Target sequence of the Rpn family recombination-promoting nuclease/putative transposase from Phaeodactylibacter sp., possibly one domain of a longer protein: MNINANKPHDEFFKAALGRKALAIAYLRAFLPKEIVHKLKLAELKLSNSSFITAKLKKVFSDIVYTCPYGDAEKEILLTFLLEHKSNPEKYPHLQLLRYQLEIWESHIQQNEPIKPVMPIVFYHGKKKWNQKPFEEYFALPDEGLRKYIPGFEYHLTDLSTL

Starting design, a nanobody: QVKLEESGGGLVQAGRSLRLSCAASEHFSDIANMGWFRQAPGKERESVAVIIELFGYTSYADSVKGRFTISRDNAKKTLYLQMNSLKPEDTAVYYCAAKRIRNQNVASWGQGTQVTVSS

Backbone model:
């Protein structure tokens, strides 16, 4: 039953991506081949944890997977972030960095190594999400300051209109 | 760049049906999502229907729900829009669009096909 188009879409993708087989199919299809080649996808594991804070839950819900990576089989996190709003987030890098910090602080509190996090945003709003590099949000007065802007990328699945 | 070519547009009386076709230059295995969009004179382009085969997902604009059906035929490399119970308000240029799996920020667009619904 689809009373609100955005709400049924959120629930549909949350249920779909919570199924390991569909999550694996997505990762094989959508991530760079060199990364997929190193992921031990047969050992992909859904986490019961959510790292969405009170401030972030108006923007995202998350689905967290862990997966061994590379020959050393060190664990990384693959996080699906389901965007609730019908319009693109204005400063997505800030929200994603906050999310990753919550994960890393949790690792520290549990006396665990800080693990890499790959954020994958699912957006199904009405307006196109124009993904751009984080440094383009700054009006830099000088190129010498670029080194103080964190390097950061995320994967975007934009289901909206083009 | 996937190349897309729409066909099946034309002049049709209200209440009648049309089926639009969108032929793709390559197999759909590298395509993340596809859709039909339309632009009426003096209006912005709007989404009509979207399909994401990996998830078995389809979505429709409220104005066309129950009347239009999106589908694809992977063997023929063709996306379809079945438009039933057409209304004058459906008059627009209809565009097919697709996004590749590995480049979701860049869409490929067809040239468009005119649909005109007379009252």
């Amino acid at each position: 039953m689809n009373i609100n188009a955005n709400k049924p879409h959120d629930e549909f993708f949350k249920a779909a991506l919570g199924r390991k087989a569909l999550a694996i199919a997505y990762l094989r299809a959508f991530l760079p081949k060199e990364i997929v080649h190193k992921l031990k996808l047969a050992e992909l594991k859904l986490s019961n944890s959510s790292f969405i804070t009170a401030k972030l839950k108006k923007v995202f819900s998350d689905i967290v997977y862990t997966c061994p990576y590379g020959d050393a089989e060190k664990e990384i996190l693959l996080t699906f972030l389901l965007e609730h709003k019908s319009n693109p987030e204005k400063y997505p890098h800030l929200q994603l960095l906050r999310y990753q910090l919550e994960i890393w602080e949790s690792h520290i509190q549990q006396n665990e190594p800080i693990k890499p996090v790959m954020p994958i945003v699912f957006y199904h709003g009405k307006k196109k999400w124009n993904q751009k590099p984080f440094e383009e949000y700054f009006a830099l007065p000088d190129e010498g300051l670029r080194k103080y802007i964190p390097g950061f990328e995320y994967h975007l699945t934009d289901l909206s209109t083009l | 760049q996937v190349k897309l070519e729409e066909s099946g547009g034309g002049l049709v009386q209200a209440g009648r049906s049309l089926r639009l076709s969108c032929a793709a230059s390559e197999h759909f295995s590298d395509i993340a999502n596809m859709g039909w969009f339309r632009q009426a004179p003096g209006k912005e382009r709007e989404s009509v229907a979207v399909i994401i085969e990996l998830f078995g997902y389809t979505s429709y604009a409220d104005s066309v729900k129950g009347r239009f059906t999106i589908s694809r035929d992977n063997a023929k490399k063709t996306l379809y829009l079945q438009m039933n119970s057409l209304k004058p308000e459906d008059t627009a240029v209809y565009y097919c669009a697709a996004k590749r799996i590995r480049n979701q920020n860049v869409a490929s667009w067809g040239q468009g096909t005119q649909v005109t619904v007379s009252s």

Residues of both chains are numbered sequentially along the sequences shown, not by an antibody scheme. Structures and outcomes alike are computed, and no experiment has yet tested whether any of these designs binds.

The starting nanobody sits across two neighbouring surfaces of the target: a largely nonpolar patch on its helices, and a strand and loop running from Thr157 to Leu162. CDR2 covers the helices. Its Phe55 is buried among the target's Phe12, Phe13, Ala16, Leu17, Leu22, Tyr26 and Phe122, Tyr57 hydrogen-bonds to His9 and stacks against Phe12 and Phe13, and Leu54 rests on Ala25, Tyr26 and Phe30. CDR3 spans both surfaces: Ile101 lies against Ala29 and Phe30, Arg102 hydrogen-bonds to the backbone of Leu31, and Lys99 and Gln104 both hydrogen-bond to the backbone of Asp158. Ala97 and Ala107, with framework residues Phe37 and Trp109, surround the target's Leu162. In each round below, substitutions are made on the best design so far, called the baseline.

The first round combines A32V + L54K + Q104Y, and the variant ranks worse than the baseline, which stays in place. In the baseline, CDR1 Ala32 touches the target's Phe30, Leu54 covers Ala25, Tyr26 and Phe30, and Gln104 bonds to the Asp158 backbone. The model finds no reliable placement for the variant, so its new contacts cannot be read. A plausible factor is the charge that Lys54 brings to a nonpolar patch, though the round does not separate the three changes.

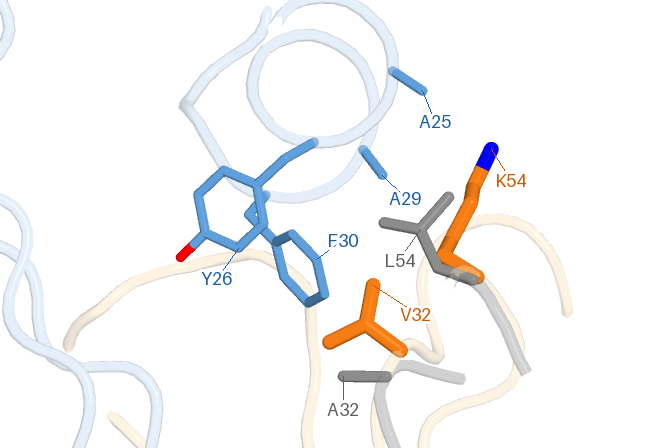
Close-up of L54K + A32V near the target's Ala25, Tyr26, Ala29 and Phe30, with old side chains in gray, new ones in orange and target residues in blue. The close-ups each come from a single predicted structure, whose polar contacts are dashed; only those that persist from model to model count as bonds in the text.

The second round tests N33K + Q104L. The modelled interface improves greatly, and both substitutions enter the baseline. In CDR1, Asn33 only grazes the target's Leu159, whereas the Lys33 side chain hydrogen-bonds to the backbone of Leu159 and Ser160. In CDR3, Gln104 gives up its bond to the Asp158 backbone, and Leu104 instead packs against Phe30, Thr157 and Leu159. A compact nonpolar side chain probably suits that mostly nonpolar setting, but the gain belongs to the pair.

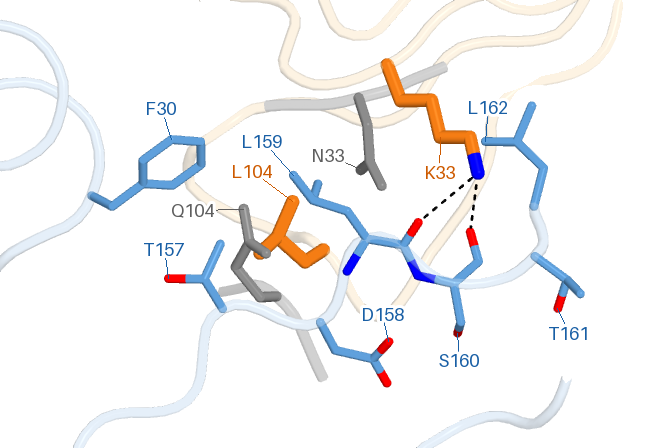
Close-up of N33K + Q104L beside the target's Phe30 and the stretch from Thr157 to Leu162.

Round three brings F55L + Y57L + I101M, which is predicted to bind far worse; the baseline is kept. Phe55 and Tyr57 are the two aromatic residues that CDR2 sets against the helices, and Ile101 contacts Ala29 and Phe30 from CDR3. No trustworthy pose emerges. Leucine has no aromatic ring and cannot replace tyrosine's hydrogen bond to His9, which may account for part of the loss.

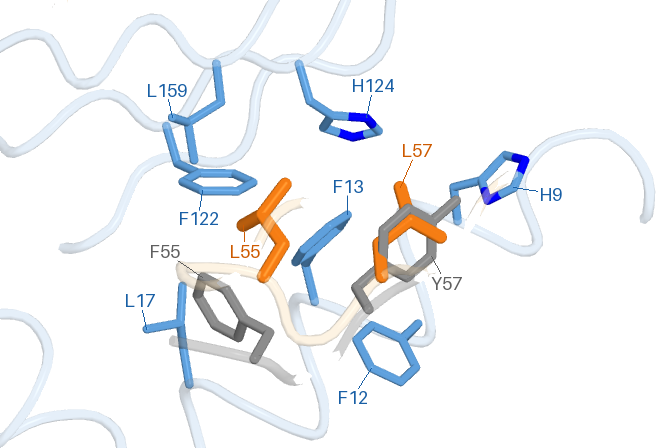
Close-up of F55L + Y57L, laid onto the earlier design's pose, with the target's His9, Phe12, Phe13, Leu17, Phe122, His124 and Leu159.

Next come A32L + G35L + L54F, and the outcome is strongly deleterious by prediction, so nothing is carried forward. Ala32 touches Phe30, Leu54 now lies on the target's Leu22, Ala25 and Tyr26, and CDR1 Gly35 has no lasting target contact. All three replacements are larger than the originals, so crowding is a reasonable suspicion, but the variant's placement is too uncertain to show it.

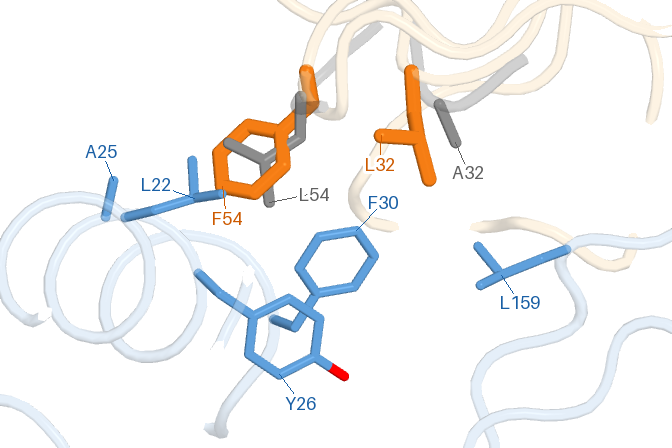
Close-up of A32L + L54F near the target's Leu22, Ala25, Tyr26, Phe30 and Leu159.

Round five joins G35Y + Y57A + A98T. The variant ranks far lower, and the baseline stands. Gly35 makes no steady contact and CDR3 Ala98 only brushes Leu162, so Tyr57 is the one residue here with a substantial role, bonding to His9 and packing on Phe12 and Phe13. Alanine is too small and nonpolar to do either job, a likely contributor, although the model again gives no dependable view of the new interface.

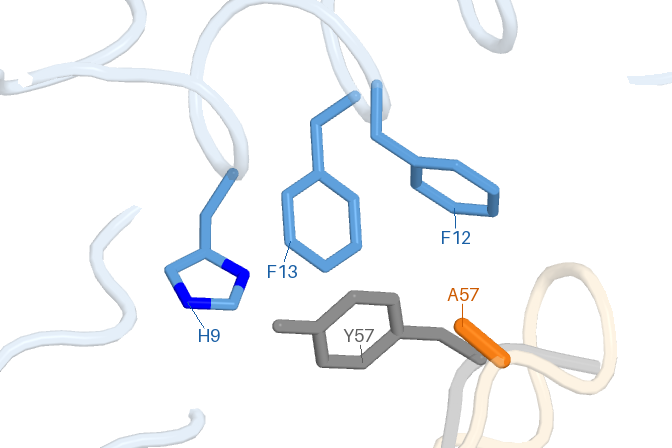
Close-up of Y57A, laid onto the earlier design's pose, with the target's His9, Phe12 and Phe13.

In round six, all in CDR3, the substitutions are A97P + I101S + A107V. The set is predicted to be beneficial and becomes part of the baseline. Pro97 packs on the target's Leu162, which Ala97 scarcely reaches; Val107 keeps the contact Ala107 had with Leu162; and the smaller Ser101 still lies against Ala29 and Phe30. Elsewhere, Lys33 gains contact with Leu162 while Trp109 loses it. The added nonpolar surface around Leu162 may help, but the three changes are not separated.

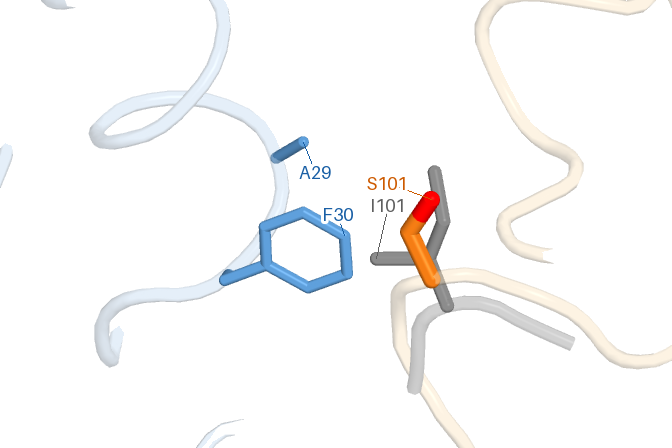
Close-up of I101S with the target's Ala29 and Phe30.

Round seven pairs two CDR2 changes with one in CDR3: F55H + Y57W + A98V. The modelled interface deteriorates severely, and the baseline is unchanged. His55 retains only Phe12 and Ala16 of the contacts Phe55 made. Trp57 exchanges the bond to His9 for one to the backbone of Lys7, and packs on His9, Phe12 and His124 but no longer on Phe13. Val98 brushes Leu162 just as Ala98 did. The smaller, more polar histidine probably fills the nonpolar site poorly.

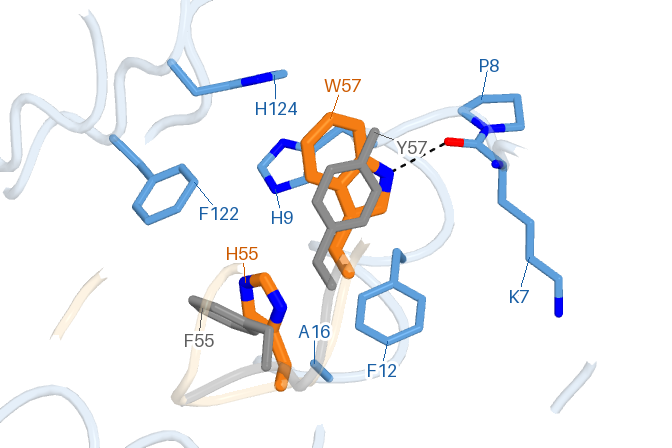
Close-up of F55H + Y57W with the target's Lys7, Pro8, His9, Phe12, Ala16, Phe122 and His124.

The eighth round applies Y57F + S101I + L104Q, and the result ranks far worse; the baseline holds. Phe57 still packs on His9, Phe12 and Phe13 but lacks the hydroxyl and so the hydrogen bond to His9. Ile101 touches the same Ala29 and Phe30 as Ser101. Gln104 recovers a bond to the Asp158 backbone at the cost of Leu104's packing on Phe30, Thr157 and Leu159, and Arg102 loses its bond to the Arg28 backbone. These losses fit the direction of the result, without showing which matters most.

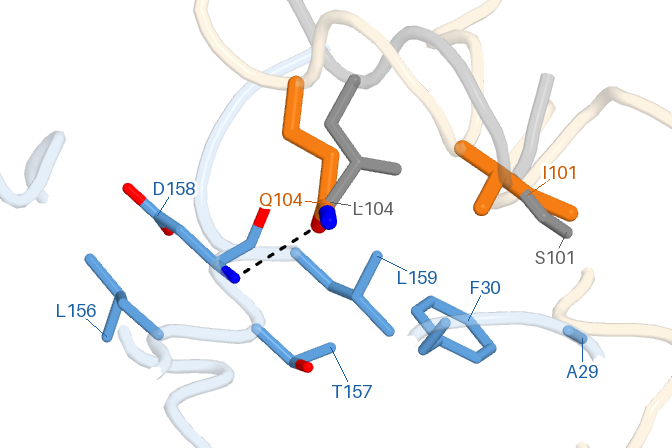
Close-up of S101I + L104Q with the target's Ala29, Phe30 and the stretch from Leu156 to Leu159.

Round nine tries K33N + S101I + V106Y, returning positions 33 and 101 to their starting residues. It is predicted to bind far worse, and the baseline remains. Lys33 bonds to the Leu159 backbone and packs on Leu162, Ser101 sits on Ala29 and Phe30, and Val106 has no steady contact. Asparagine is shorter than lysine and may not reach as far, but the variant's pose is unclear.

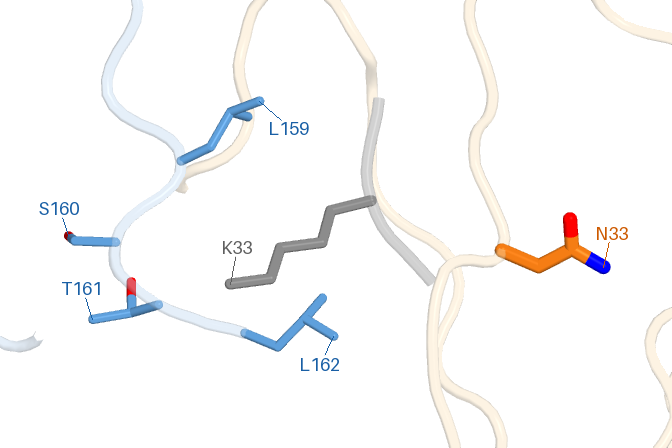
Close-up of K33N, laid onto the earlier design's pose, with the target's Leu159, Ser160, Thr161 and Leu162.

Round ten consists of L54I + Y57R + L104F. Again the ranking falls a long way, and none of the three is kept. Leu54 packs on Leu22, Ala25 and Tyr26, Tyr57 on His9, Phe12 and Phe13, and Leu104 on Phe30, Thr157 and Leu159. The new arrangement is not modelled with any certainty. Arginine's charge looks ill suited to the phenylalanines beside position 57; the other two changes stay nonpolar, and their share is unknown.

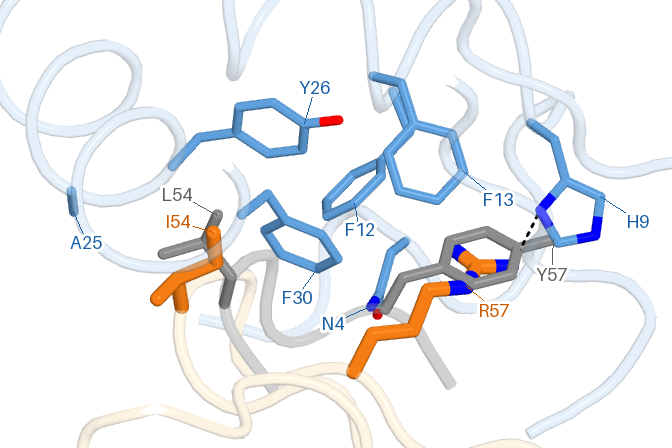
Close-up of L54I + Y57R with the target's Asn4, His9, Phe12, Phe13, Ala25, Tyr26 and Phe30.

Round eleven replaces two basic CDR3 residues, K99L + R102L, and is predicted to be highly deleterious; the baseline keeps both. Lys99 bonds to the Thr161 backbone and packs on Leu159 and Leu162, while Arg102 bonds to the backbone of Arg28, Ala29 and Leu31. Leucine's side chain cannot form hydrogen bonds, so those links would be lost, a probable but unisolated cause given the unsettled pose.

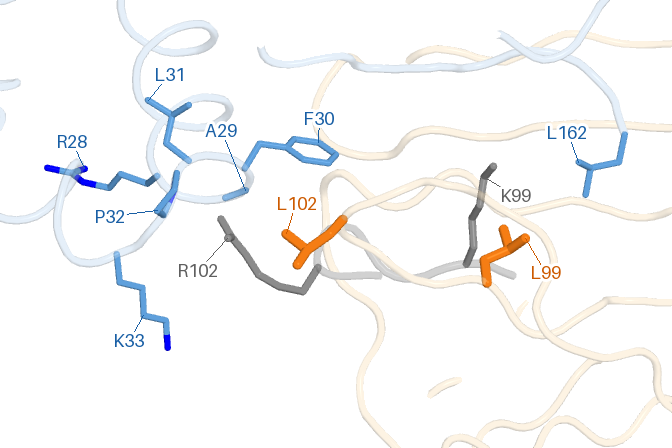
Close-up of K99L + R102L with the target's Arg28, Ala29, Phe30, Leu31, Pro32, Lys33 and Leu162.

Round twelve repeats two substitutions from round eight in new company: S101I + L104Q + V107A. It ranks far lower, leaving the baseline as it is. Ile101 touches Ala29 but no longer Phe30, Gln104 has no lasting contact and this time no bond to Asp158, and Ala107 loses Val107's hold on Leu162. In CDR2, Ile52 also leaves Phe13. Less nonpolar contact is the likeliest reading, shared among the three changes.

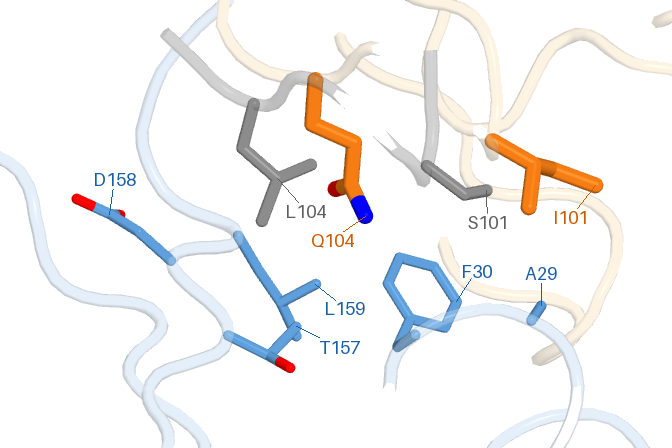
Close-up of S101I + L104Q with the target's Ala29, Phe30, Thr157, Asp158 and Leu159.

Round thirteen introduces V50Y + F55R + R102Y. The modelled interface deteriorates drastically, and the baseline is retained. Val50 in CDR2 merely grazes Leu162, but Phe55 is buried in the helical patch and Arg102 bonds to the backbone of Arg28, Ala29 and Leu31. No credible placement is found. A charged Arg55 among nonpolar side chains is a likely problem, though not an isolated one.

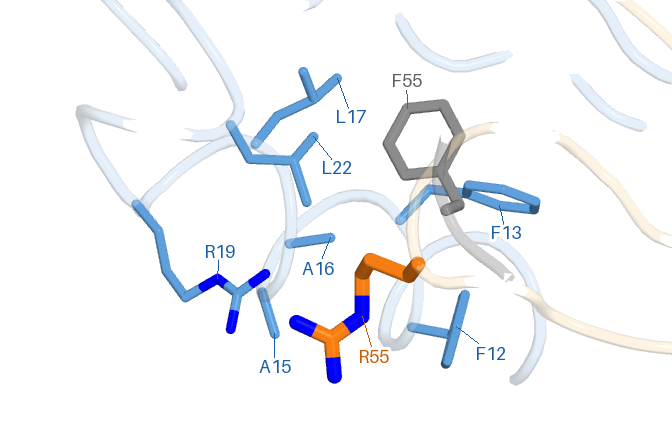
Close-up of F55R, laid onto the earlier design's pose, with the target's Phe12, Phe13, Ala15, Ala16, Leu17, Arg19 and Leu22.

Round fourteen makes two changes, Y57P + N105G, and is predicted to bind far worse, so the baseline stays. Tyr57 supplies the His9 bond and the packing on Phe12 and Phe13, while CDR3 Asn105 only skims the target's Lys128. Proline has neither an aromatic ring nor a hydroxyl, which probably matters, but the pose is too uncertain to confirm it.

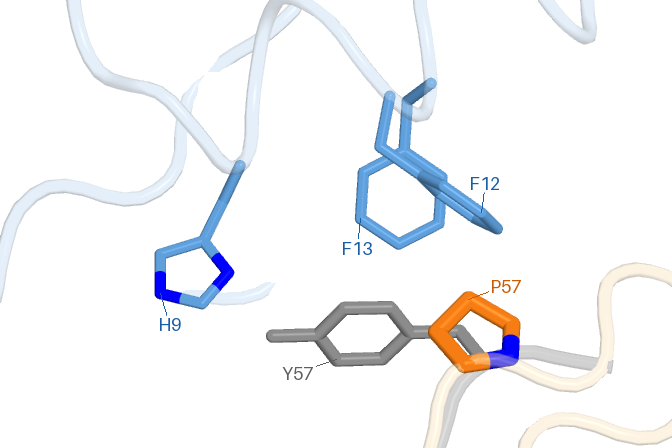
Close-up of Y57P, laid onto the earlier design's pose, with the target's His9, Phe12 and Phe13.

Round fifteen combines I31L + K99I + V106E. The variant ranks better, and all three substitutions join the baseline. Ile99 gives up Lys99's bond to the Thr161 backbone but keeps the packing on Leu159 and Leu162, in keeping with its nonpolar character. Positions 31 and 106 have no steady contact before or after. Around them, Lys33 gains a bond to the Leu162 backbone, the backbone of Leu104 bonds to Thr161, and Val107 moves from Leu162 to Thr161. The contacts do not show what Leu31 or Glu106 contributes.

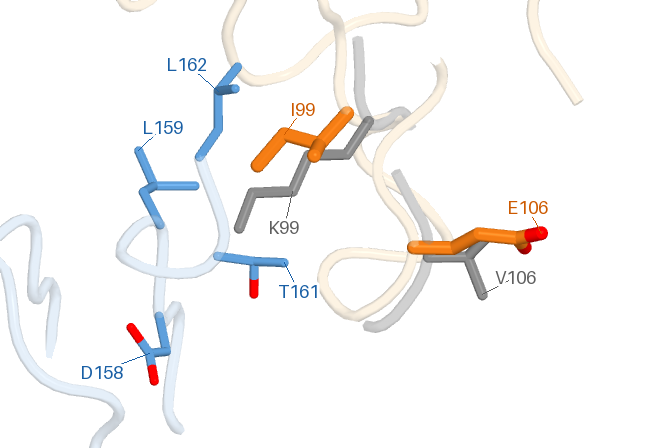
Close-up of K99I + V106E with the target's Asp158, Leu159, Thr161 and Leu162.

Round sixteen changes P97V + I99F, and the prediction is strongly deleterious; neither is adopted. Val97 loses Pro97's contact with Leu162, and Phe99 loses Ile99's packing on Leu159 and Leu162. Lys33 shifts its bonds to the backbone of Asp158 and Ser160 and leaves Leu162, while Ile52 drops Phe13. Phenylalanine may be too bulky for the space isoleucine occupies, but the two changes are not told apart.

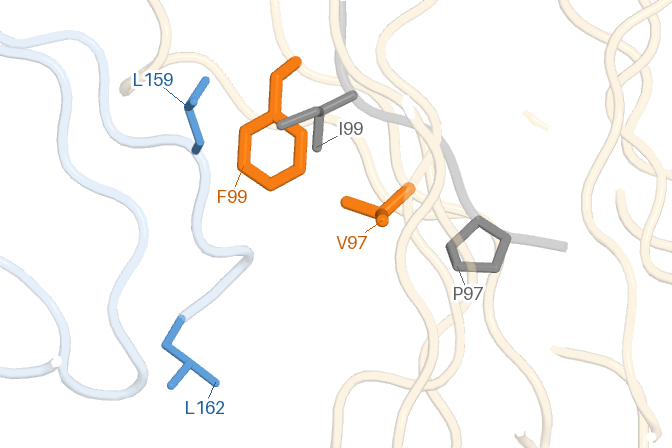
Close-up of P97V + I99F with the target's Leu159 and Leu162.

The best design overall is therefore the one from round fifteen, which ranks far better than the start: QVKLEESGGGLVQAGRSLRLSCAASEHFSDLAKMGWFRQAPGKERESVAVIIELFGYTSYADSVKGRFTISRDNAKKTLYLQMNSLKPEDTAVYYCPAIRSRNLNEVSWGQGTQVTVSS

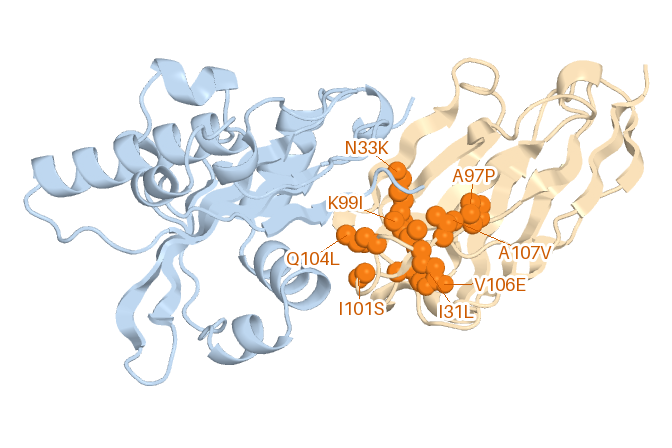
The whole final complex, with the target in pale blue, the binder in pale orange and the side chains that differ from the start as orange spheres.

For this target, the predictions favor a nonpolar, aromatic CDR2 against the helices. Phe55 fills the patch around Phe12, Phe13 and Leu22, and rounds with leucine, histidine or arginine there all rank far worse. Tyr57 combines packing with a bond to His9, and none of its six replacements appears in a successful round. Leu54 also looks best left alone: lysine, phenylalanine and isoleucine all accompany losses. Every one of those rounds carries other changes, so the pattern is suggestive rather than proven.

Against the strand and loop, the predictions favor Lys33, whose side chain bonds to the target's backbone, and a nonpolar Leu104, with glutamine, tyrosine and phenylalanine all faring worse in combination. Pro97 and Ile99 suit the surface around Leu159 and Leu162 better than the pair Val97 and Phe99. Arg102, bonded to the backbone near the end of a helix, is worth keeping, since both rounds that remove it fail. Small Ser101 is favored over isoleucine, although their contacts are much alike and do not explain why. The choices to avoid are charge in the helical patch, larger residues at Ala32 and Gly35, and the loss of Tyr57's aromatic ring or hydroxyl, each with the caution that no substitution was tested alone.